Client: The site on this target, an anti-sigma factor antagonist from Pseudomonadota, mixes greasy side chains with arginines and lysines. How does a minibinder cover the nonpolar surface while accommodating those positive charges?

The target sequence is MELRTEESGEVLTLSPRGRIDHTNCDQFLAAIQPHVDRCGGAGVQLVFDLSELEYISSAGLRCFLMAAKQVKPRGGTVAVAAMNPIVHEIFEISRFHLVFPIFATVSEALEQLSRQAPTQGRS

The starting binder is QNNKKEQFEEIKEDREFYQKFLKKLEKRLKKSKSKEEKKILRKLIEILKNFIDLMKELMEFIMEEDN

This is the structural model for those sequences.
Amino acid sequence: MELRTEESGEVLTLSPRGRIDHTNCDQFLAAIQPHVDRCGGAGVQLVFDLSELEYISSAGLRCFLMAAKQVKPRGGTVAVAAMNPIVHEIFEISRFHLVFPIFATVSEALEQLSRQAPTQGRS
Amino acid sequence: QNNKKEQFEEIKEDREFYQKFLKKLEKRLKKSKSKEEKKILRKLIEILKNFIDLMKELMEFIMEEDN
């Protein structure tokens, strides 16, 4: 599992490659943690570009949840984009699609998160 | 809060379904006489247990968002 990072304005994009499962989920969490620490405060938003992610287990999904637990209380958003059909089904079965904004492409995620940097909407 | 409560209940119902499925796998493991089948069942049971635990964590996250 490899992790690529990119910054675009106020959005930090993390792009894991390969598989995330119980054998490497601790390493994945450690790799994303410095980036997660930067999000939410000062308006930086987090996008996971999952286009090169082939598979994810429940242990891997937990890493995404732990990221959300840190970013959302700071007022940030953790979005996922570009999932293949297998990974997308795993997110839906686990109900993670209820908690994580899902976009078909990274470009759509970047566009949406840029608009949400100002506070809009309320219940 | 209403949307979060509905999401929580949906996940709770799914989790209960998977817990029932887990019990069926555990019964099949006890009855199995195949060493190869037992290895597969133990792996599936472990995967399912971890998934069920993850769903509980998700439920807790949904309810804690505004504190």

Consultant: Every structure and outcome here is computed, with no experimental check. At the start, the binder's second helix lays Phe51, Leu54, Leu58, Phe61 and Ile62 against the target, while its Glu57 forms a salt bridge with target Arg62. From the first helix, Glu10 and Asp14 pair with target Arg95. Each variant is compared with its parent, the best design up to that point.

Client: What does Asn50Thr/Glu57Leu do?

Consultant: Predicted affinity falls. Binder Thr50 sits closer against target Ser58 than the asparagine does, and Leu57 still lies on target Arg62, but a neutral leucine cannot keep the salt bridge. That loss is a plausible cause, though the mutations aren't separated.

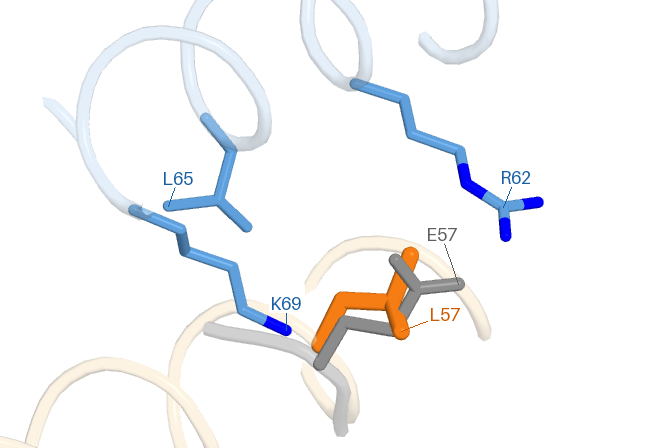
Binder Glu57Leu beside target Arg62, Leu65 and Lys69, with the old side chain gray, the new one orange and target residues blue. The close-ups each come from a single predicted structure, whose polar contacts are dashed; the discussion ignores those that don't recur across predictions.

Client: And Asn2Leu/Glu65Gln?

Consultant: This variant ranks higher and becomes the parent. Both positions lie in loops near the binder's ends. Leu2 brushes target Leu98, where the asparagine has no lasting contact, and Gln65 settles against target Lys72, which the glutamate only grazes. Extra contact at either edge may be responsible.

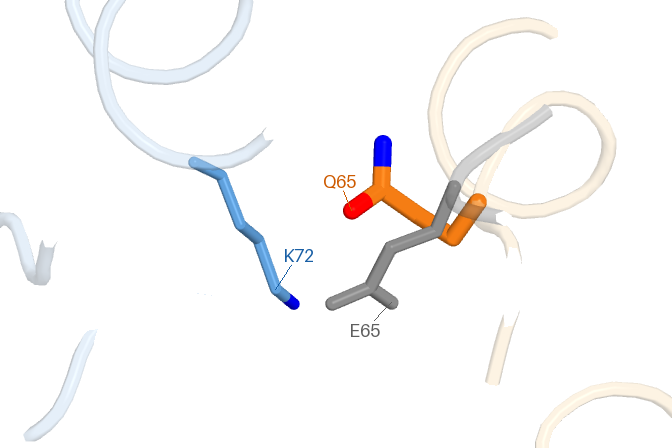
Binder Glu65Gln with target Lys72.

Client: How does Asp14Glu/Phe61Val fare?

Consultant: The modelled interaction gets much weaker. Binder Glu14 keeps the salt bridge to target Arg95, so suspicion falls on position 61. The phenylalanine spans target Leu65, Ala68, Lys69 and Val99, whereas the short valine reaches only Leu65. Binder Leu58 also picks up Leu65, evidently without making up the difference.

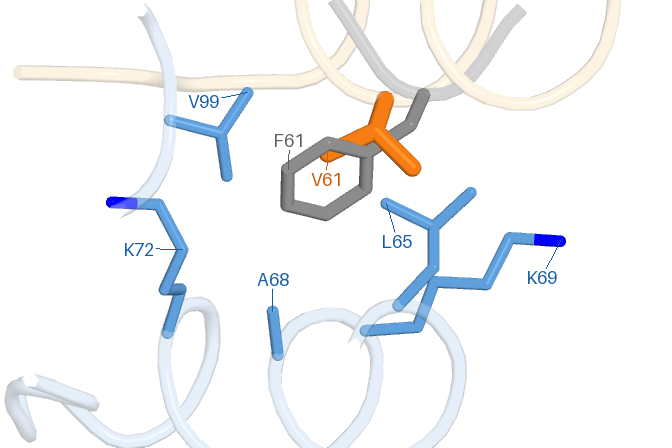
Binder Phe61Val facing target Leu65, Ala68, Lys69, Lys72 and Val99.

Client: What about Asp14Glu/Phe51Leu/Leu54His?

Consultant: It is far less likely to bind, by the model, and has no reliable placement on the target. In the parent, binder Phe51 covers target Ile93 and Ser94, and Leu54 nestles among target Ser58, Leu61, Arg62 and Phe96. A polar histidine probably suits that largely greasy hollow poorly, but the other mutations may contribute.

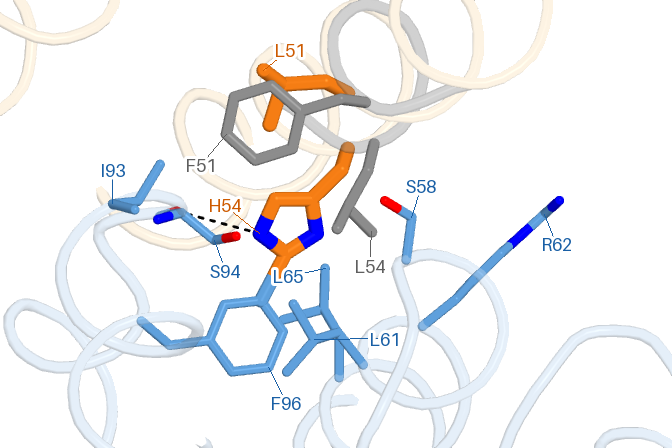
Binder Leu54His and Phe51Leu near target Ser58, Leu61, Arg62, Ile93, Ser94 and Phe96.

Client: Suppose the mutations are Ile11Asp/Phe61Val?

Consultant: Predicted affinity drops sharply, and the binding arrangement becomes uncertain. Binder Ile11 rests on target Arg95 and Leu98 in the parent. Aspartate puts a charge in place of that nonpolar contact while valine again removes the ring at 61, so both helices probably lose packing.

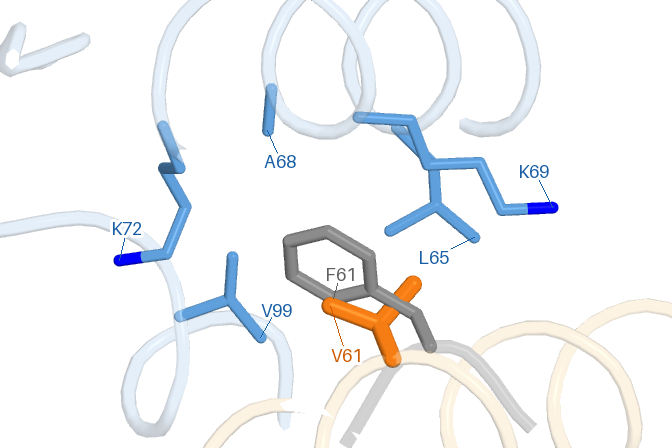
Binder Phe61Val with target Leu65, Ala68, Lys69, Lys72 and Val99.

Client: What happens with Asp14Glu/Tyr18Phe?

Consultant: It is predicted to bind more tightly, and both mutations are kept. In the binder's first helix, the longer Glu14 lies along target Arg95 as well as pairing with its charge. Phe18, lacking the hydroxyl, rests on target Ile93, which the tyrosine hardly reaches, while binder Phe51 shifts from Ile93 toward target Ser58. Since Glu14 is tolerated here, its earlier partners look more responsible for those losses.

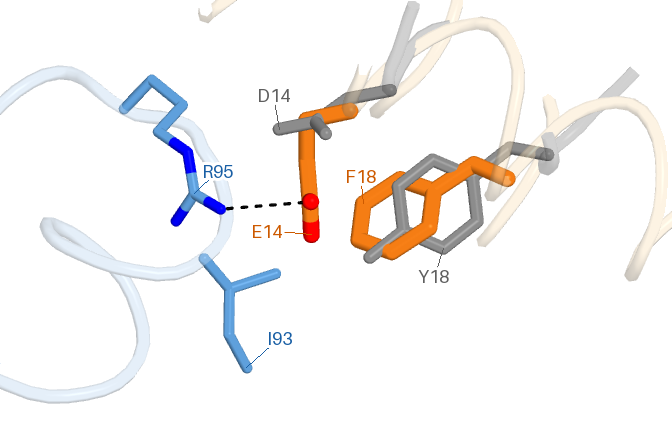
Binder Asp14Glu and Tyr18Phe beside target Ile93 and Arg95.

Client: How about Asn50Leu/Met55Tyr?

Consultant: That ranks far lower. Binder Tyr55 improves on the methionine's glancing contacts, lying against target Ser94 and Arg95 and hydrogen bonding to the backbone of Ile93. However, binder Phe18 loses Ile93, and Leu50 only skims target Ser58 and Arg62. The tyrosine may displace Phe18, or losing Asn50 may be costly. A new hydrogen bond doesn't guarantee a gain.

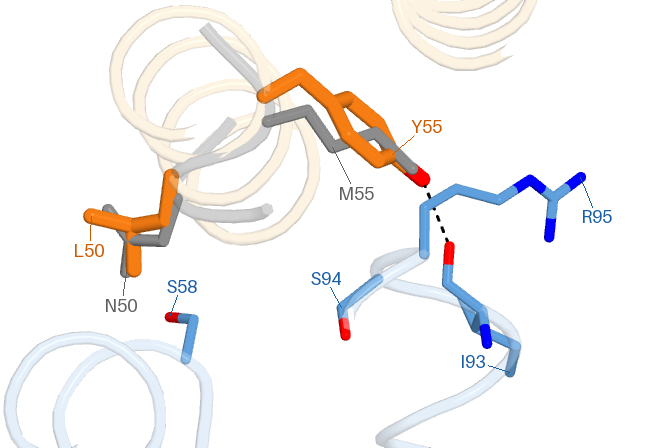
Binder Met55Tyr and Asn50Leu with target Ser58, Ile93, Ser94 and Arg95.

Client: And Glu57Arg/Leu58Phe?

Consultant: The modelled interaction weakens. Binder Phe58 keeps the leucine's contacts with target Arg95, Phe96 and Val99 and adds Leu65. But Arg57 replaces the salt bridge with a positive charge close to target Arg62. Repulsion is the likelier explanation, which leaves the merit of Phe58 unresolved.

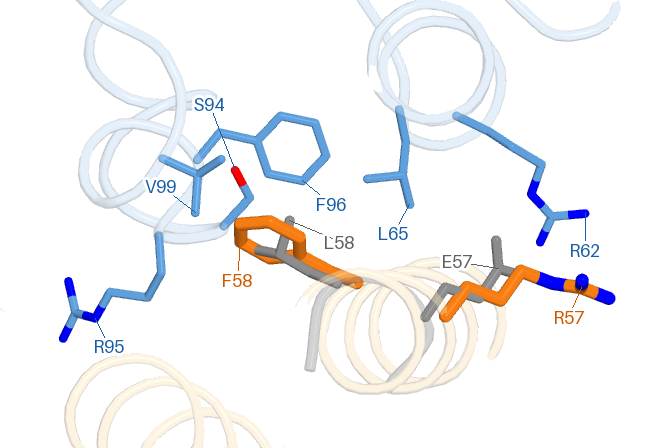
Binder Leu58Phe and Glu57Arg among target Arg62, Leu65, Arg95, Phe96 and Val99.

Client: What comes of Lys43Asp/Phe51Tyr/Met55Phe?

Consultant: Predicted affinity rises, making this the parent. Binder Phe55 lies on target Ser94 and Arg95, giving broader cover than methionine, and this time Phe18 stays in place. Tyr51 keeps target Ser58 and Ser94 but gives up Ile90. Position 43 has no lasting target contact either way, although its charge reversal could suit a positive site from a distance. The credit can't be divided.

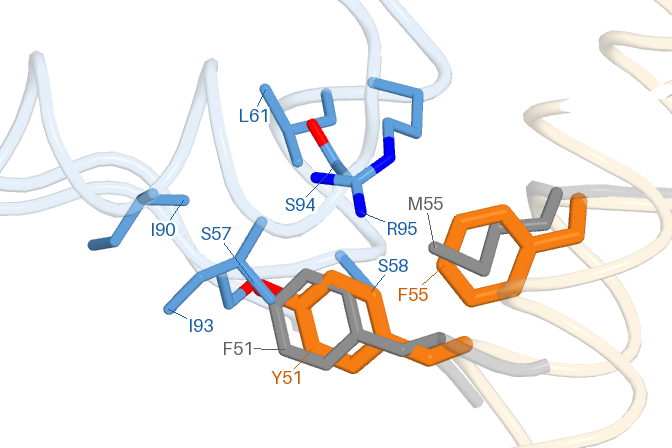
Binder Phe51Tyr and Met55Phe near target Ser58, Ile90, Ile93, Ser94 and Arg95.

Client: What does Ile11Tyr/Asn50His give?

Consultant: A variant much less likely to bind, by the model, with no dependable docked position. In the parent, binder Ile11 leans on target Arg95 and Asn50 just brushes target Ser58. A bulky tyrosine might crowd the arginine, but there are no trustworthy new contacts to confirm that or clear the histidine.

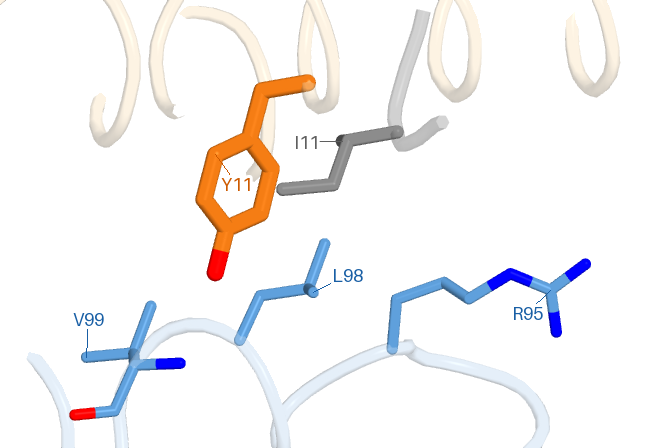
Binder Ile11Tyr beside target Arg95, Leu98 and Val99.

Client: And Phe61Asp/Ile62Phe?

Consultant: It is predicted to bind far more weakly, again without a settled arrangement. Binder Asp61 offers a small, charged group to the patch around target Leu65, Ala68 and Val99, and the nearby lysines apparently don't compensate. Phe62 may also be too large where the isoleucine meets Val99.

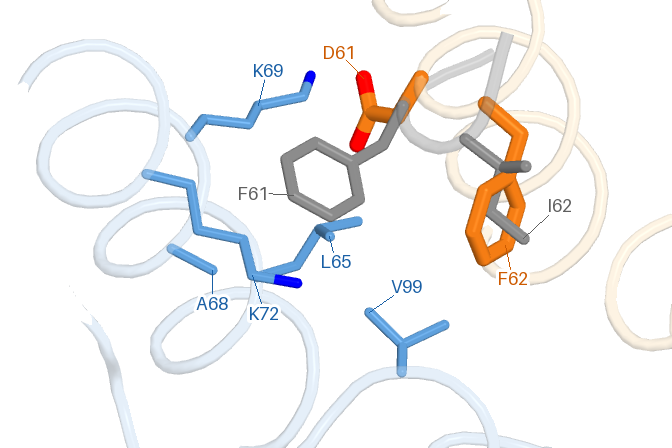
Binder Phe61Asp and Ile62Phe, laid onto the parent's pose, with target Leu65, Ala68, Lys69, Lys72 and Val99.

Client: How does Glu14Ser/Asp66Pro compare?

Consultant: It ranks higher and is carried forward. Binder Ser14 hydrogen bonds to target Arg95 in place of the glutamate's packing and salt bridge, and binder Glu10 loses its bridge to that arginine too. Meanwhile, binder Leu58 gains target Leu65. Pro66, like the aspartate, stays clear of the target in the terminal loop. The contacts don't fully explain the gain, but Arg95 appears not to need an acidic partner.

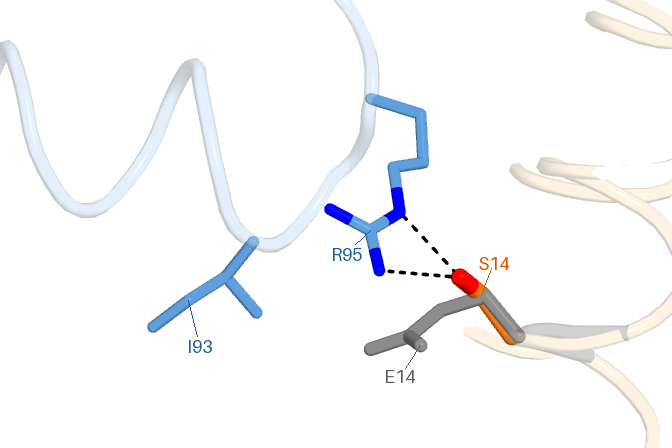
Binder Glu14Ser with target Ile93 and Arg95.

Client: What about Ile11Val/Asn50Ile?

Consultant: Predicted affinity falls steeply. Locally, little changes: binder Val11 still rests on target Arg95, and Ile50 grazes target Ser58 as the asparagine does. Farther along, binder Leu54 loses target Ser58 and Leu58 loses target Leu65. The second helix may sit less well, though this pair alone can't show which mutation is responsible.

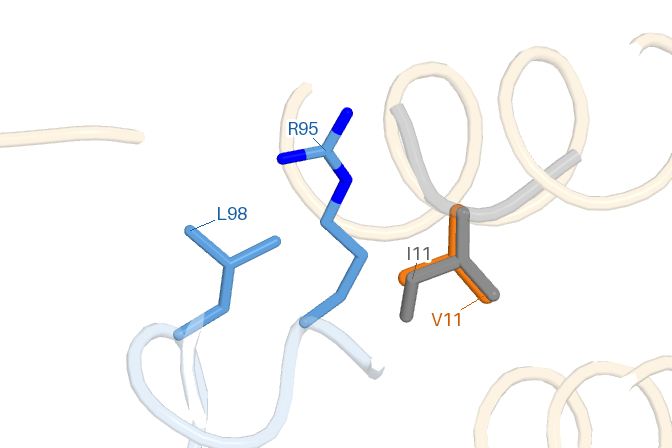
Binder Ile11Val near target Arg95 and Leu98.

Client: And Ile11Met/Ser14Asp?

Consultant: The modelled interaction becomes far weaker. Binder Met11 reaches target Leu98 as well as Arg95, Asp14 trades the serine's hydrogen bond for a salt bridge to Arg95, and Glu10 regains its own. Binder Tyr51 adds a hydrogen bond to target Ile93's backbone, while Gln7 loses its bond to target Leu98's backbone. These mostly attractive changes don't account for so large a fall.

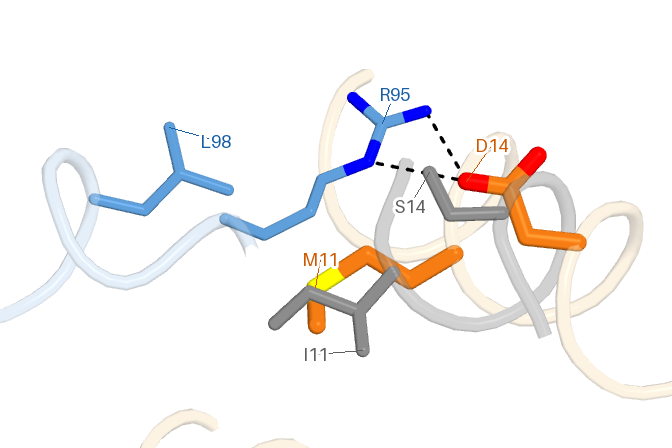
Binder Ile11Met and Ser14Asp facing target Arg95 and Leu98.

Client: What is the effect of Glu10Gln/Met63Glu?

Consultant: The ranking is essentially unchanged, and the parent stays. Binder Gln10 only skims target Arg95 and Leu98, whereas the glutamate lies against Leu98. Position 63 makes no sustained target contact with either residue. Glu10 has no salt bridge in this parent, which may be why its charge seems dispensable.

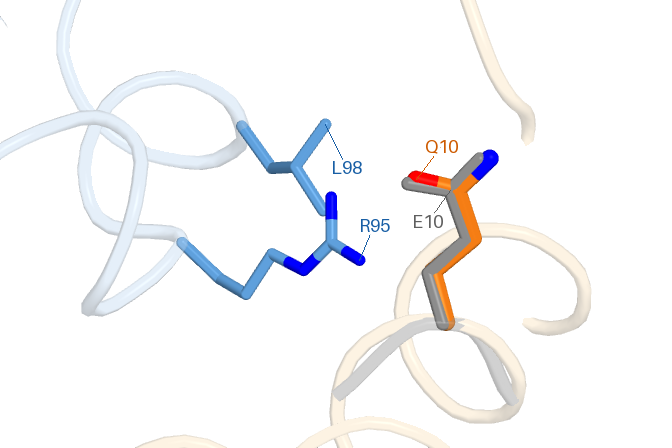
Binder Glu10Gln beside target Arg95 and Leu98.

Client: How does Ile11Val/Phe61Tyr do?

Consultant: It is more likely to bind, by the model, and takes over as parent. Binder Val11 keeps target Arg95. Tyr61 preserves the ring across target Leu65, Ala68, Lys69 and Val99, though it loses Lys72, and binder Leu58 slips off Leu65. Its hydroxyl may suit the polar rim, but no new contact explains the gain. Valine's acceptability here points toward Asn50Ile in their earlier pairing.

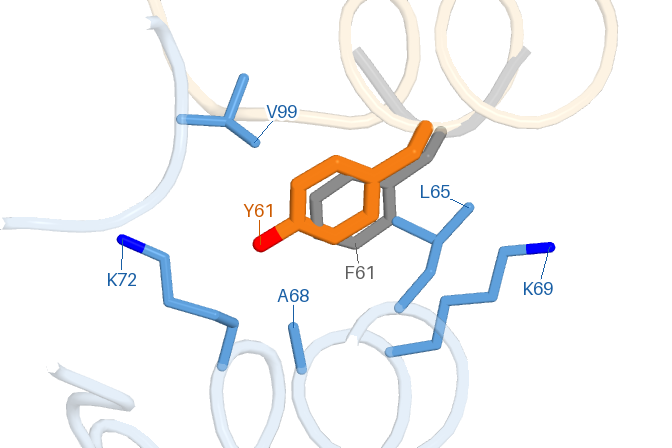
Binder Phe61Tyr against target Leu65, Ala68, Lys69, Lys72 and Val99.

Client: And Glu10Gln/Asn50Ile?

Consultant: Predicted affinity is much lower. Binder Gln10 retains target Leu98, and Ile50 actually sits closer against target Ser58 than the asparagine, so the contacts offer no explanation. Glu10Gln appears harmless in its other pairing, which again implicates position 50. Every variant replacing Asn50 ranks lower, though none changes it alone.

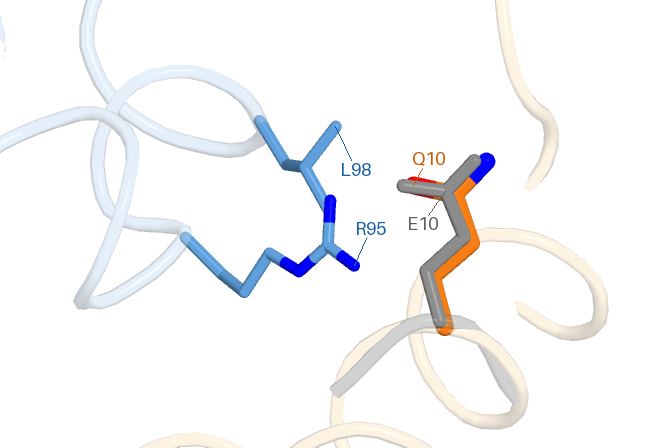
Binder Glu10Gln with target Arg95 and Leu98.

Client: What happens with Leu54Thr/Glu57Lys?

Consultant: This one is predicted to bind much more weakly. Binder Thr54 hydrogen bonds to target Arg62 and the backbone of Ser58, but no longer reaches target Leu61. Lys57 abandons Arg62 and merely brushes target Leu65. Binder Asp53 takes up a salt bridge with Arg62, yet the new polar contacts apparently can't replace the leucine's fit and the original charge pair.

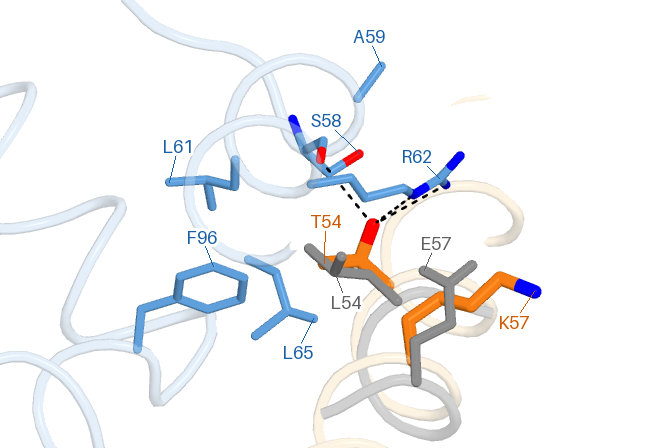
Binder Leu54Thr and Glu57Lys among target Ser58, Leu61, Arg62, Leu65 and Phe96.

Client: What about Leu54Pro/Glu57Val/Gln65Ser?

Consultant: It ranks far below the parent. Of the leucine's contacts, binder Pro54 keeps only target Ser58, and proline tends to disrupt a helix. Val57 touches target Arg62 and Leu65 without a salt bridge, and Ser65 loses the glutamine's light contact with target Lys72. A new bridge from binder Glu64 to target Lys69 seems insufficient to offset all this.

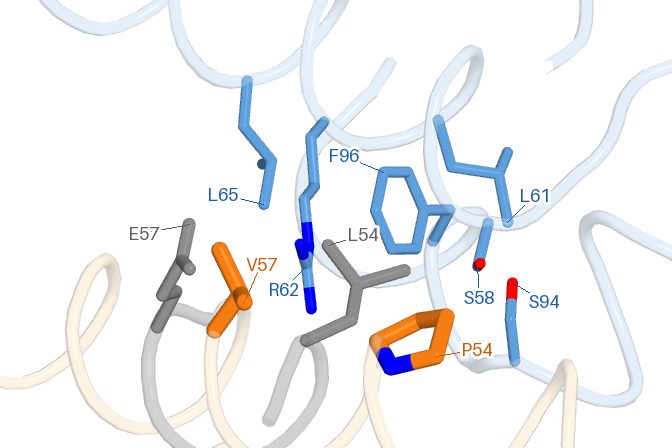
Binder Leu54Pro and Glu57Val near target Ser58, Leu61, Arg62, Leu65 and Phe96.

Client: Which design comes out best overall?

Consultant: The parent that gains Ile11Val/Phe61Tyr. It ranks far above the start, with a confidently predicted interface, and carries Asn2Leu/Ile11Val/Asp14Ser/Tyr18Phe/Lys43Asp/Phe51Tyr/Met55Phe/Phe61Tyr/Glu65Gln/Asp66Pro.

Its sequence is QLNKKEQFEEVKESREFFQKFLKKLEKRLKKSKSKEEKKILRDLIEILKNYIDLFKELMEYIMEQPN

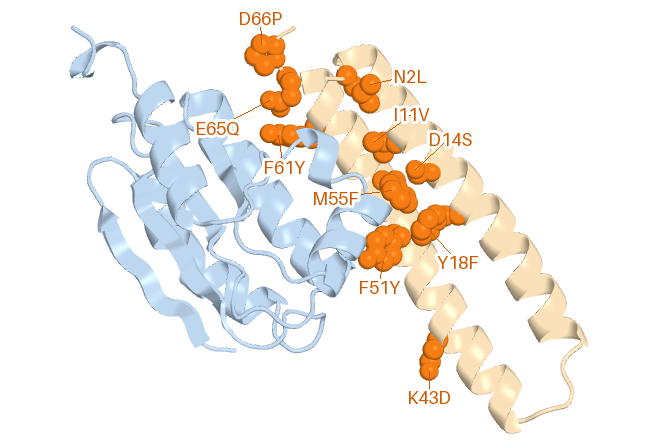
The whole final complex, with the target pale blue, the binder pale orange and side chains that differ from the start as orange spheres.

Client: So what does this target want from a binder?

Consultant: The predictions favor a nonpolar face on the binder's second helix. That means leucine at 54 against target Leu61 and Phe96, Leu58 and Ile62 over target Val99, and an aromatic ring at 61 across target Leu65, Ala68 and Lys69. Rings at binder positions 51 and 55 cover target Ser94, and Phe18 covers target Ile93.

The two target arginines seem to want different things. Arg62 is best served by glutamate at binder position 57, while Arg95 does well with a compact, branched nonpolar residue at 11 and serine at 14. Alongside them, binder Gln7 hydrogen bonds to the backbone of target Leu98.

Because the mutations come in groups, these preferences are inferences. The predictions argue against polar residues or proline at binder position 54, small side chains at 61, neutral or positive ones at 57, and replacing Asn50 despite its slight contact. They also discourage trading nonpolar packing for extra hydrogen bonds or salt bridges.